# Side-chain replacements in a minibinder against a DUF2218 protein

The target is a DUF2218 domain-containing protein from Parapedobacter: MKKSISIIQTQAASSYIGKLCRHFRHKTEATYTPTTGRAIFPFGTCEMIAKPDQLVFDITASNAEDIEKIKGVLVRHLLKFSYKEELIIEWQDDMASSTD

The starting design is a 91-residue minibinder: NSSNRILTREEAIKIVERLMKNILKIAKSFKLSPKETEKALNEAKKVYKYVSKLPSIRERELVKMVSEVMKFFDPYLTQDLNKIFGIKSSQ

Computed backbone of the complex, before any changes:
Amino acid sequence: MKKSISIIQTQAASSYIGKLCRHFRHKTEATYTPTTGRAIFPFGTCEMIAKPDQLVFDITASNAEDIEKIKGVLVRHLLKFSYKEELIIEWQDDMASSTD
Amino acid sequence: NSSNRILTREEAIKIVERLMKNILKIAKSFKLSPKETEKALNEAKKVYKYVSKLPSIRERELVKMVSEVMKFFDPYLTQDLNKIFGIKSSQ
């Protein structure tokens, strides 16, 4: 399994999680609370955490290509909602994958 | 609590510039043609021109205008999800 993590500085993390999960829920069982979200894709999963000053995406997939597919989906959908602030979205690949 | 506040011209322009940057990133990710991309950018340029002529604008008014521009991507985002979540091979 491959993992990738993004930690995005924002004070609107809970709002973004809700918007993303409501959008994804049209096609899959995406669940969320004020502080967490989870979206299940056919080729992997994304766990989301809202902290007061951070939005965390934690992606798991079978291979690097599927990791990149999930990154693309998350970024494209998030950028629709993020016009009021600059989001710096960087990914740290394989951060926690070495212990599988 | 930001939706009803008054934005200065400088603040409004920064939001529209962000909108334009986001349009370019999304369009590139969907591999849209230059013509399709320019169509979306032209709508954002209308908002830029509008806010540039004002000393200030209500944030709620600007957010509404920006949201309308971003609706350009709604069909692409819907198709994105259809492809990802295993719909039949329809377009």
């Amino acid at each position: 399994m491959k993992k990738s993590i993004s930690i995005i500085q924002t004070q609107a993390a809970s709002s973004y999680i809700g918007k993303l999960c409501r959008h994804f829920r049209h096609k899959t069982e995406a669940t969320y609370t004020p502080t967490t979200g989870r979206a299940i894709f056919p080729f992997g999963t994304c766990e989301m955490i809202a902290k007061p000053d951070q939005l965390v995406f934690d992606i798991t997939a079978s291979n690097a290509e599927d990791i990149e597919k999930i990154k693309g989906v998350l970024v494209r959908h998030l950028l629709k909602f993020s016009y009021k602030e600059e989001l710096i979205i960087e990914w740290q690949d394989d951060m926690a994958s070495s212990t599988d | 609590n930001s939706s009803n506040r008054i934005l200065t011209r400088e603040e409004a322009i920064k939001i529209v510039e962000r909108l334009m940057k986001n349009i370019l990133k999304i369009a590139k990710s969907f591999k849209l043609s230059p013509k399709e991309t320019e169509k979306a950018l032209n709508e954002a340029k209308k908002v830029y021109k509008y806010v540039s002529k004002l000393p200030s604008i209500r944030e709620r008014e600007l957010v509404k205008m920006v949201s309308e521009v971003m609706k350009f991507f709604d069909p692409y985002l819907t198709q994105d999800l259809n492809k990802i979540f295993g719909i039949k091979s329809s377009q």

The site centres on a target helix bearing Arg76, His77, Leu79 and Lys80. It is flanked by the target's loop from Ser82 to Leu87 and by a patch that includes its Phe24, Lys27, Phe41 and Phe43. The binder meets this surface with helices 1 and 3.

Structures and outcomes alike are computed, with a score of the modelled interface standing in for laboratory measurement. Each variant is made from, and compared with, the incumbent, meaning the best design so far. All replacements are in the binder, and target residues are identified as such.

## Glutamate in place of Met70

What follows when this helix 3 methionine becomes an acid?

Prediction: The variant is inferior by the score. Glutamate lies against target Lys80, as methionine does, but forms no salt bridge with it, and Asn22 loses its hydrogen bond to target Ser82. A nonpolar side chain may better suit the lysine's hydrocarbon stem. Met70 stays.

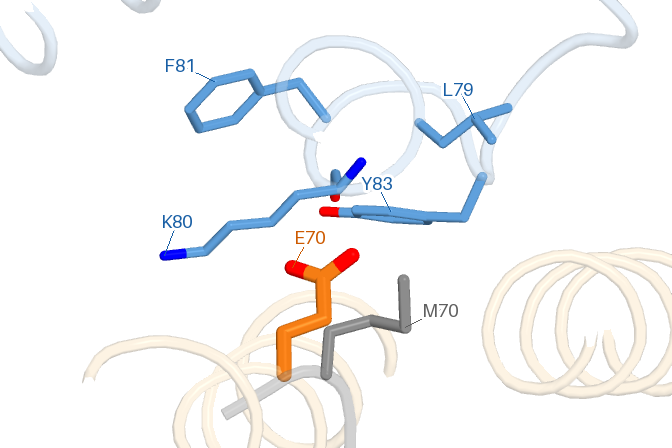
Glutamate (orange) in place of Met70 (gray), with target Leu79, Lys80, Phe81 and Tyr83 in blue. Dashes in these pictures mark polar contacts in a single prediction; a bond that most other predictions lack is treated as absent in the text.

## Isoleucine in place of Val63, tryptophan in place of Phe85

How do two larger side chains fare in helix 3?

Prediction: Predicted affinity is about the same. Ile63 keeps valine's contact with target Tyr83 and reaches target Lys84. Trp85 gives up target Lys27 but hydrogen-bonds to the target's Thr28 and Ile40 backbone. The new contacts bring no net benefit, and neither replacement is kept.

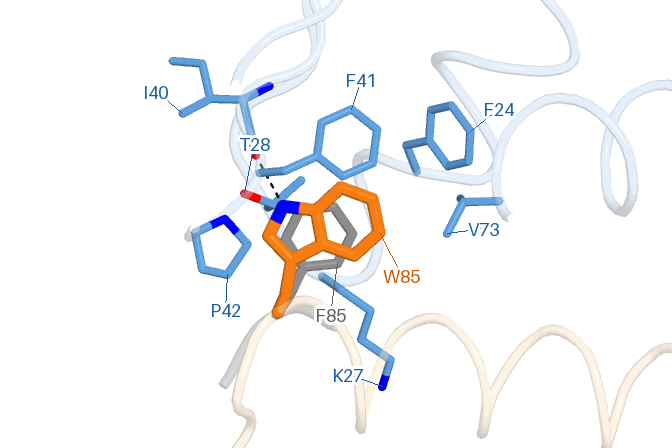
Tryptophan in place of Phe85, with target Lys27, Thr28, Ile40, Phe41 and Pro42.

## Asparagine in place of Arg18

What does a shorter, neutral side chain do at this helix 1 position?

Prediction: The predicted effect is positive. Arginine rests against target Tyr83, Glu85 and Glu86, whereas asparagine hydrogen-bonds to the backbone of target Ser82, Tyr83 and Glu85. A compact amide plausibly fits this loop better than a long, flexible chain. The variant becomes the incumbent.

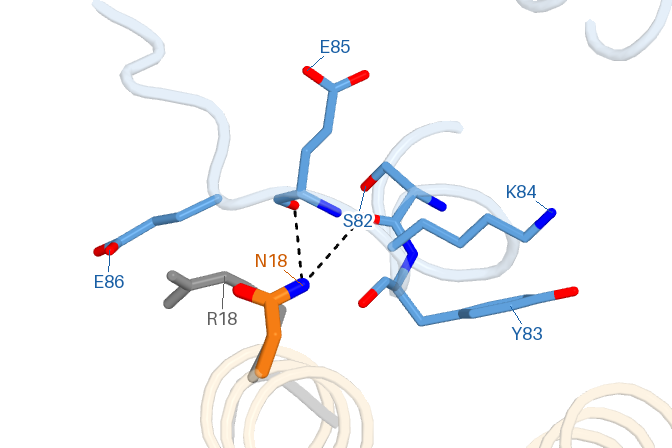
Asparagine in place of Arg18, beside the target loop from Ser82 to Glu86.

## Leucine in place of Asp74, tryptophan in place of Ile84

What if helix 3 loses a charge and gains a large ring?

Prediction: Predicted affinity is far lower. In the incumbent, Asp74 forms a salt bridge with target Lys80, and Ile84 sits against target Phe43 and Val73. The variant cannot be placed reliably on the target, so its contacts are unknown. The missing charge or crowding by tryptophan could be responsible, and both replacements are dropped.

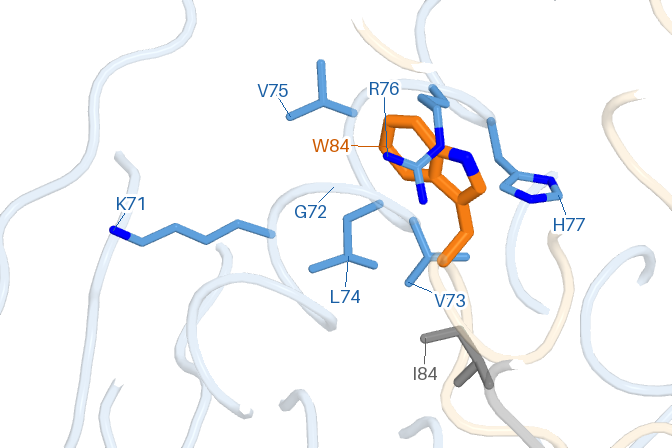
Tryptophan in place of Ile84, overlaid on the incumbent's pose, with target Val73, Arg76 and His77.

## Leucine in place of Ile26, aspartate in place of Ser67

How does an isomer swap in helix 1 combine with a new acid in helix 3?

Prediction: This pair is superior by the score. Leu26 retains the contact with target Leu79 and adds target Arg76. Asp67 hydrogen-bonds to target Tyr83, which serine only grazes. Either could explain the gain. Elsewhere, Ile15 meets target Lys84, while Asn18 loses its bonds to the target backbone, suggesting that they are dispensable. Both replacements are carried forward.

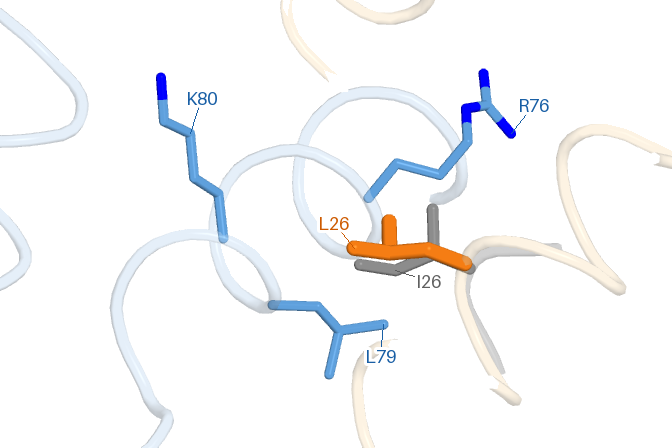
Leucine in place of Ile26, with target Arg76, Leu79 and Lys80.

## Aspartate in place of Val63

Does it matter if this small nonpolar residue in helix 3 turns acidic?

Prediction: The predicted effect is neutral. Valine's packing against target Tyr83 gives way to a hydrogen bond with it and a salt bridge to target Lys84. However, Asp67 and Asp80 lose their hydrogen bonds to target Tyr83 and His77, respectively, so gains and losses may cancel. Val63 remains.

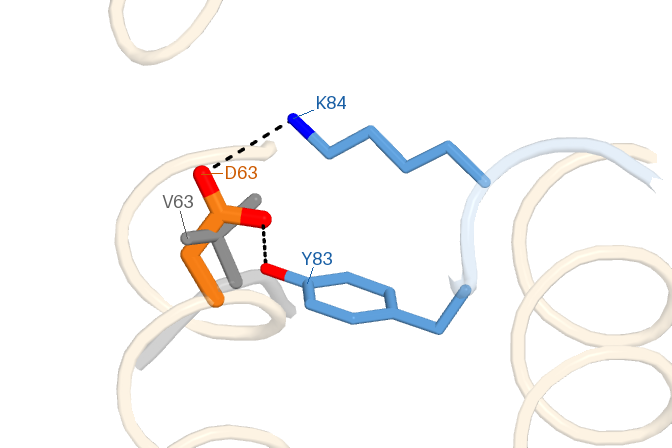
Aspartate in place of Val63, with target Tyr83 and Lys84.

## Threonine in place of Leu77

How does a smaller, more polar residue perform here in helix 3?

Prediction: It is far inferior by the score. Leucine nestles among target Arg76, His77 and Lys80, while threonine makes no lasting contact. The hydrogen bonds from Asp67 to target Tyr83 and from Asp80 to target His77 also disappear. Threonine probably lacks the reach and nonpolar surface to fill this space, and Leu77 is retained.

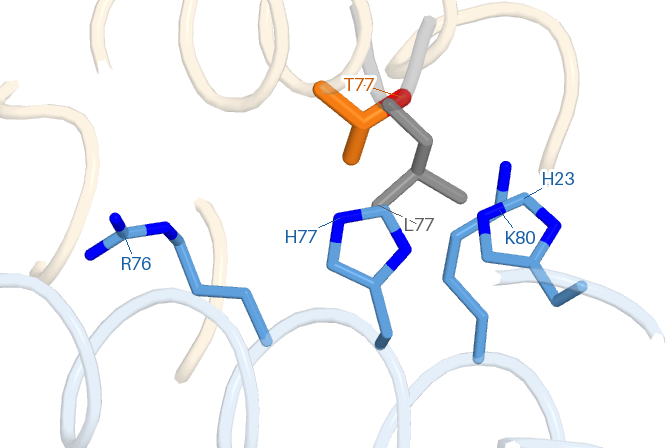
Threonine in place of Leu77, with target His23, Arg76, His77 and Lys80.

## Isoleucine in place of Lys21, leucine in place of Ile84

What comes of these aliphatic replacements in helices 1 and 3?

Prediction: The variant is about level with the incumbent by the score. Ile21 merely brushes target Glu86, lysine's salt-bridge partner. Leu84 stays against target Val73 and exchanges target Phe43 for its neighbour Phe41. The salt bridge may matter little, unless the two changes offset each other. Neither is adopted.

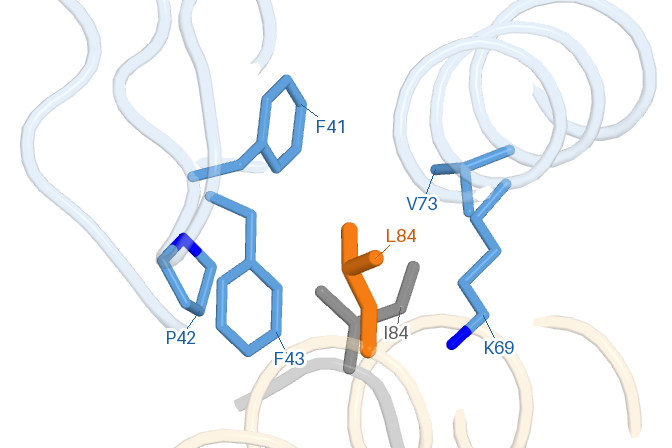
Leucine in place of Ile84, with target Phe41, Phe43 and Val73.

## Leucine in place of Glu59

What happens when this helix 3 acid becomes nonpolar?

Prediction: Predicted affinity hardly moves. The salt bridge to target Lys84 is lost and leucine finds no steady partner, although Ile84 picks up target Phe41. Charge pairs often contribute little when water competes for them, which may apply here. The incumbent stands.

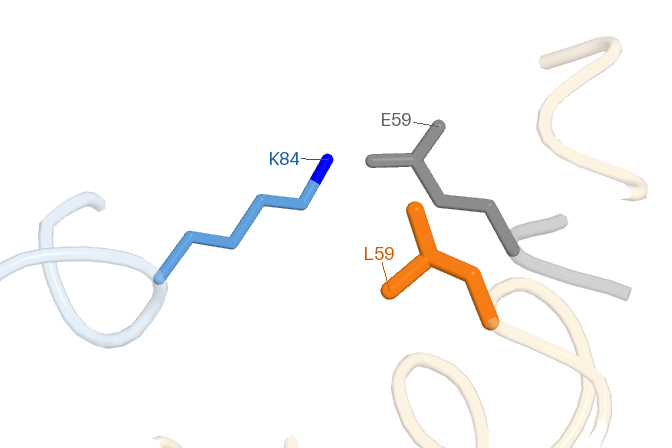
Leucine in place of Glu59, with target Lys84.

## Methionine in place of Leu26, histidine in place of Leu77

How does the design respond to exchanging a leucine in each of helices 1 and 3?

Prediction: The predicted effect is strongly negative. Met26 keeps target Leu79 but loses target Arg76, and the binder's new histidine holds none of Leu77's contacts. Asn22 and Ser29 also lose hydrogen bonds to target Ser82 and Arg76. The threonine variant points to position 77 as the likelier cause, though methionine may contribute. Both leucines stay.

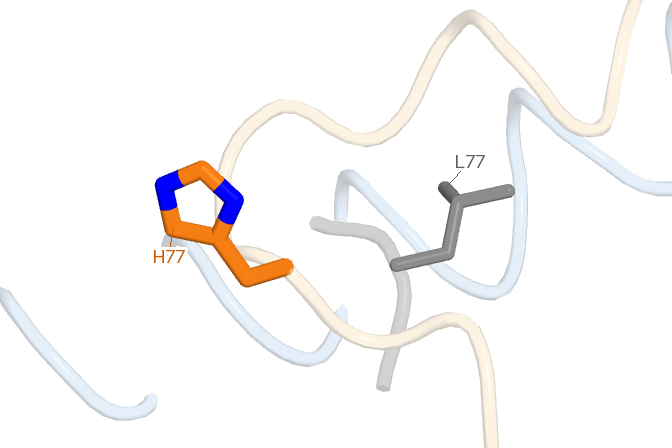
Histidine in place of Leu77, with the incumbent overlaid on the variant's pose.

## Tyrosine in place of Ser29

What does an aromatic ring do at this position in helix 1?

Prediction: By the score, little changes. Serine hydrogen-bonds to target Arg76, whereas tyrosine spreads over target Val75, Arg76 and Leu79 without that bond. Broader packing seems to compensate for the polar contact. Ser29 is kept.

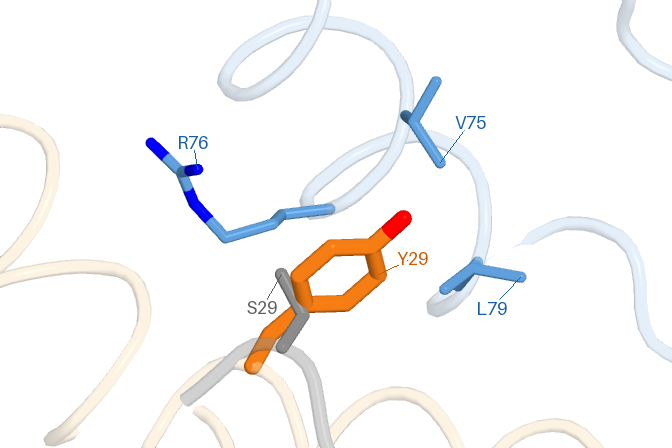
Tyrosine in place of Ser29, with target Val75, Arg76 and Leu79.

## Glycine in place of Asp80

What results from removing this helix 3 side chain?

Prediction: Predicted affinity is much lower. Aspartate forms a salt bridge with target Arg76 and a hydrogen bond with target His77. Glycine supplies neither, and the binder shifts, rearranging helix 1's contacts with the target loop. The acid probably helps fix the pose, and glycine may also loosen the helix. Asp80 remains.

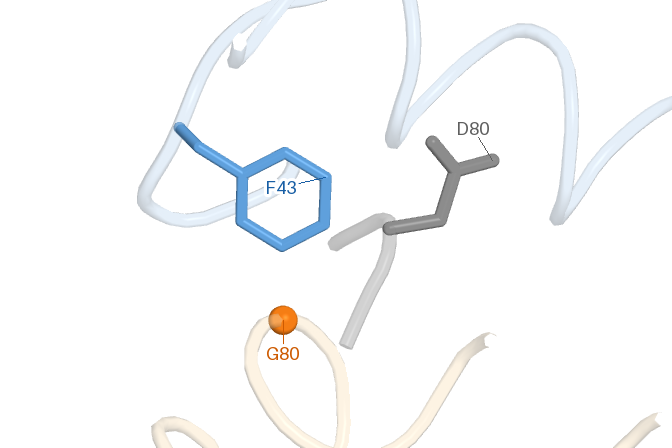
Glycine in place of Asp80, with target Phe43 and the incumbent overlaid on the variant's pose.

## Alanine in place of both Ile84 and Phe85

What if two bulky residues at the end of helix 3 are trimmed?

Prediction: The variant is superior by the score. Ala84 keeps isoleucine's contacts with target Phe43 and Val73 and adds target Phe41. Ala85 touches only target Lys27, giving up target Thr28, Phe41 and Pro42. Asp80 gains packing against target Arg76, while Leu81 loses target His77. These contacts do not clearly explain the gain, though less bulk may let the helix settle better. Both alanines enter the incumbent, with neither credited alone.

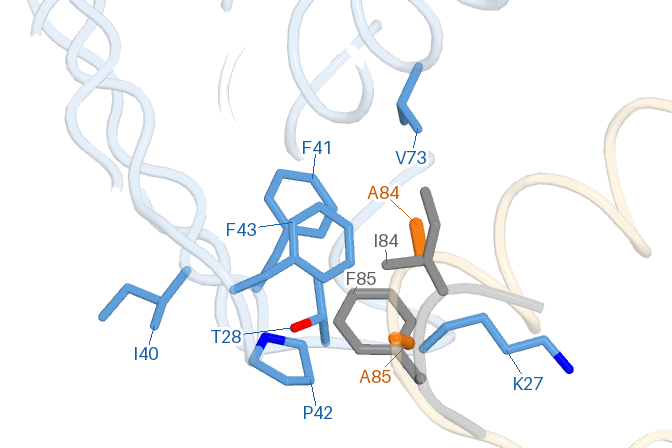
Alanine in place of both Ile84 and Phe85, with target Lys27, Phe41, Phe43 and Val73.

## Histidine in place of Asn18, phenylalanine in place of Leu19

How do adjacent rings fare in helix 1?

Prediction: Their predicted effect is negative. His18 touches target Glu85 and Glu86 but loses asparagine's contact with target Tyr83. Phe19 presses on that tyrosine, which leucine scarcely reaches, and Asp67's hydrogen bond to it disappears. Either ring might disturb the fit around the tyrosine. Neither is carried forward.

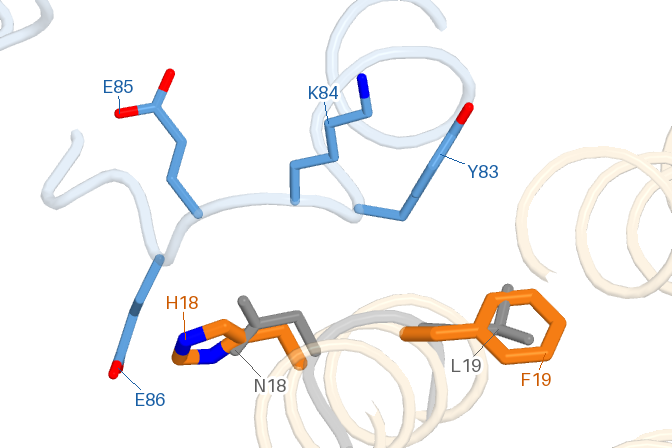
Histidine in place of Asn18 and phenylalanine in place of Leu19, with target Tyr83 to Glu86.

## Glutamine in place of Asn1, isoleucine in place of Lys45

What is the effect of changing the N-terminus and helix 2?

Prediction: Predicted affinity is essentially unchanged. Neither position holds a consistent contact with the target before or after, which probably accounts for the result. The incumbent is retained.

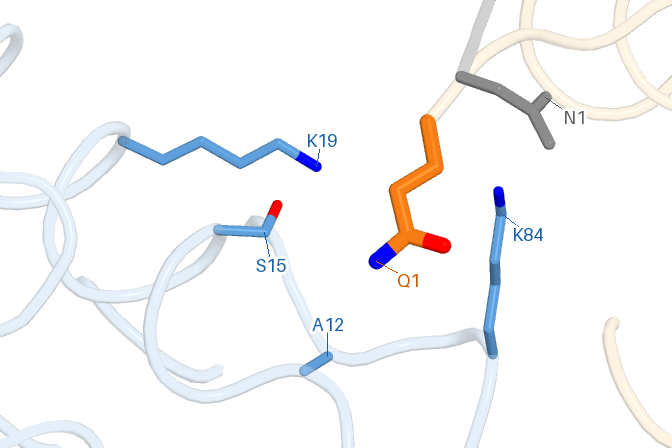
Glutamine in place of Asn1, with target Ala12, Ser15, Lys19 and Lys84 and the incumbent overlaid on the variant's pose.

## Tyrosine in place of Phe30, glutamate in place of Leu77

What follows from adding a hydroxyl to helix 1 and a charge to helix 3?

Prediction: The pair is inferior by the score. Tyr30 rests on target Arg76 as phenylalanine does. Glu77 gains a salt bridge to target Lys80 but loses target Arg76. Asp80's packing against that arginine also goes, as does Asp67's bond to target Tyr83. The new charge pair may not make up for leucine's packing, although tyrosine's share is unknown. Both replacements are discarded.

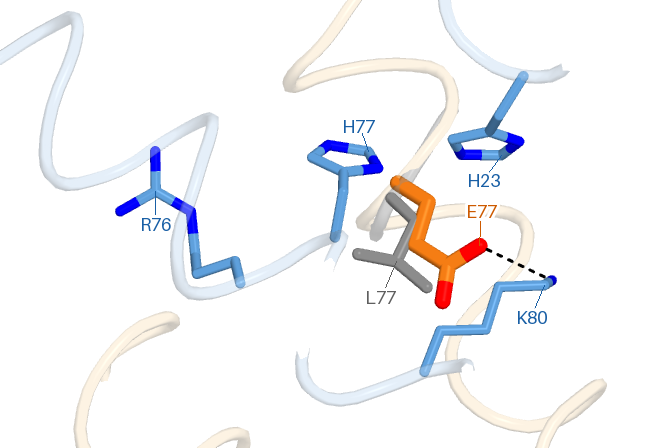
Glutamate in place of Leu77, with target His23, Arg76, His77 and Lys80.

## Tryptophan in place of Asn22, histidine in place of Asp80

What happens when rings replace short polar side chains in helices 1 and 3?

Prediction: The predicted effect is large and negative. The incumbent's Asn22 hydrogen-bonds to the target's Ser82 and Leu79 backbone, while its Asp80 engages target Arg76 and His77. No dependable pose emerges for the variant, so new contacts cannot be read. The glycine variant suggests that losing Asp80 could suffice, leaving tryptophan's role uncertain. The incumbent stands.

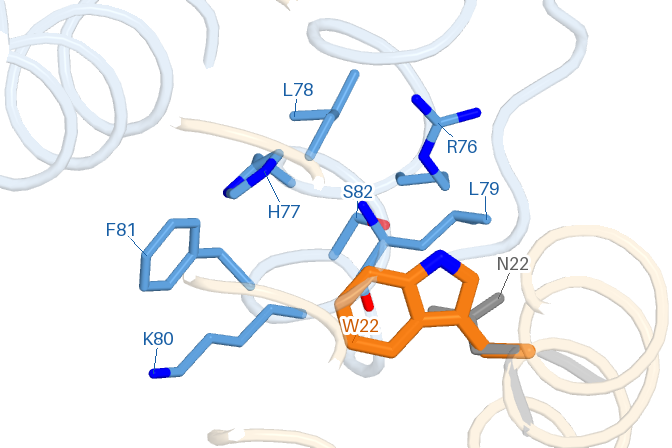
Tryptophan in place of Asn22, overlaid on the incumbent's pose, with target Arg76 to Ser82.

## The resulting design

The best design overall is: NSSNRILTREEAIKIVENLMKNILKLAKSFKLSPKETEKALNEAKKVYKYVSKLPSIRERELVKMVDEVMKFFDPYLTQDLNKAAGIKSSQ

It carries asparagine in place of Arg18, leucine in place of Ile26, aspartate in place of Ser67, and alanine in place of both Ile84 and Phe85. It is far superior to the start by the score, and its interface is predicted with confidence.

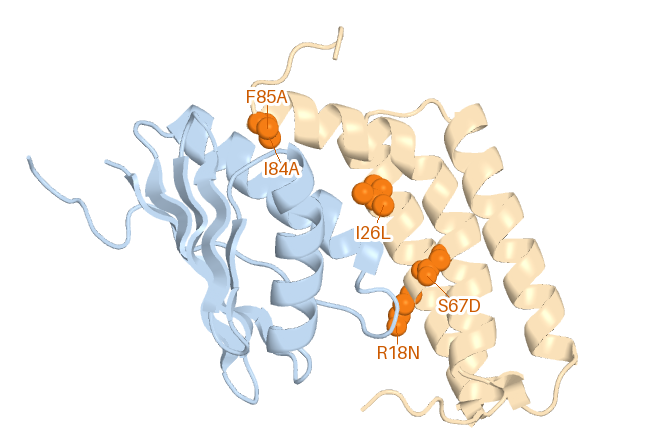
The whole final complex, with the target pale blue, the binder pale orange and side chains that differ from the start as orange spheres.

## What this target wants from a binder

The predictions most clearly favor leucine at binder position 77, packed among target Arg76, His77 and Lys80, and aspartate at 80, bonded to the same arginine and histidine. Nearby, they prefer methionine to glutamate at 70. Facing the target loop, they favor a compact asparagine at 18.

Leu26 with Asp67, and Ala84 with Ala85, are favored as pairs. Asn22 and Asp74 look worth preserving for their polar contacts, though each is only replaced alongside another residue. Positions 21, 29, 59 and 63 appear tolerant of the replacements tried.

The predictions argue against polar or charged residues at 77, against removing the acid at 80, and against paired rings at 18 and 19. Extra bulk at the end of helix 3 shows no predicted advantage, and a new hydrogen bond or salt bridge is best weighed against the contacts it displaces.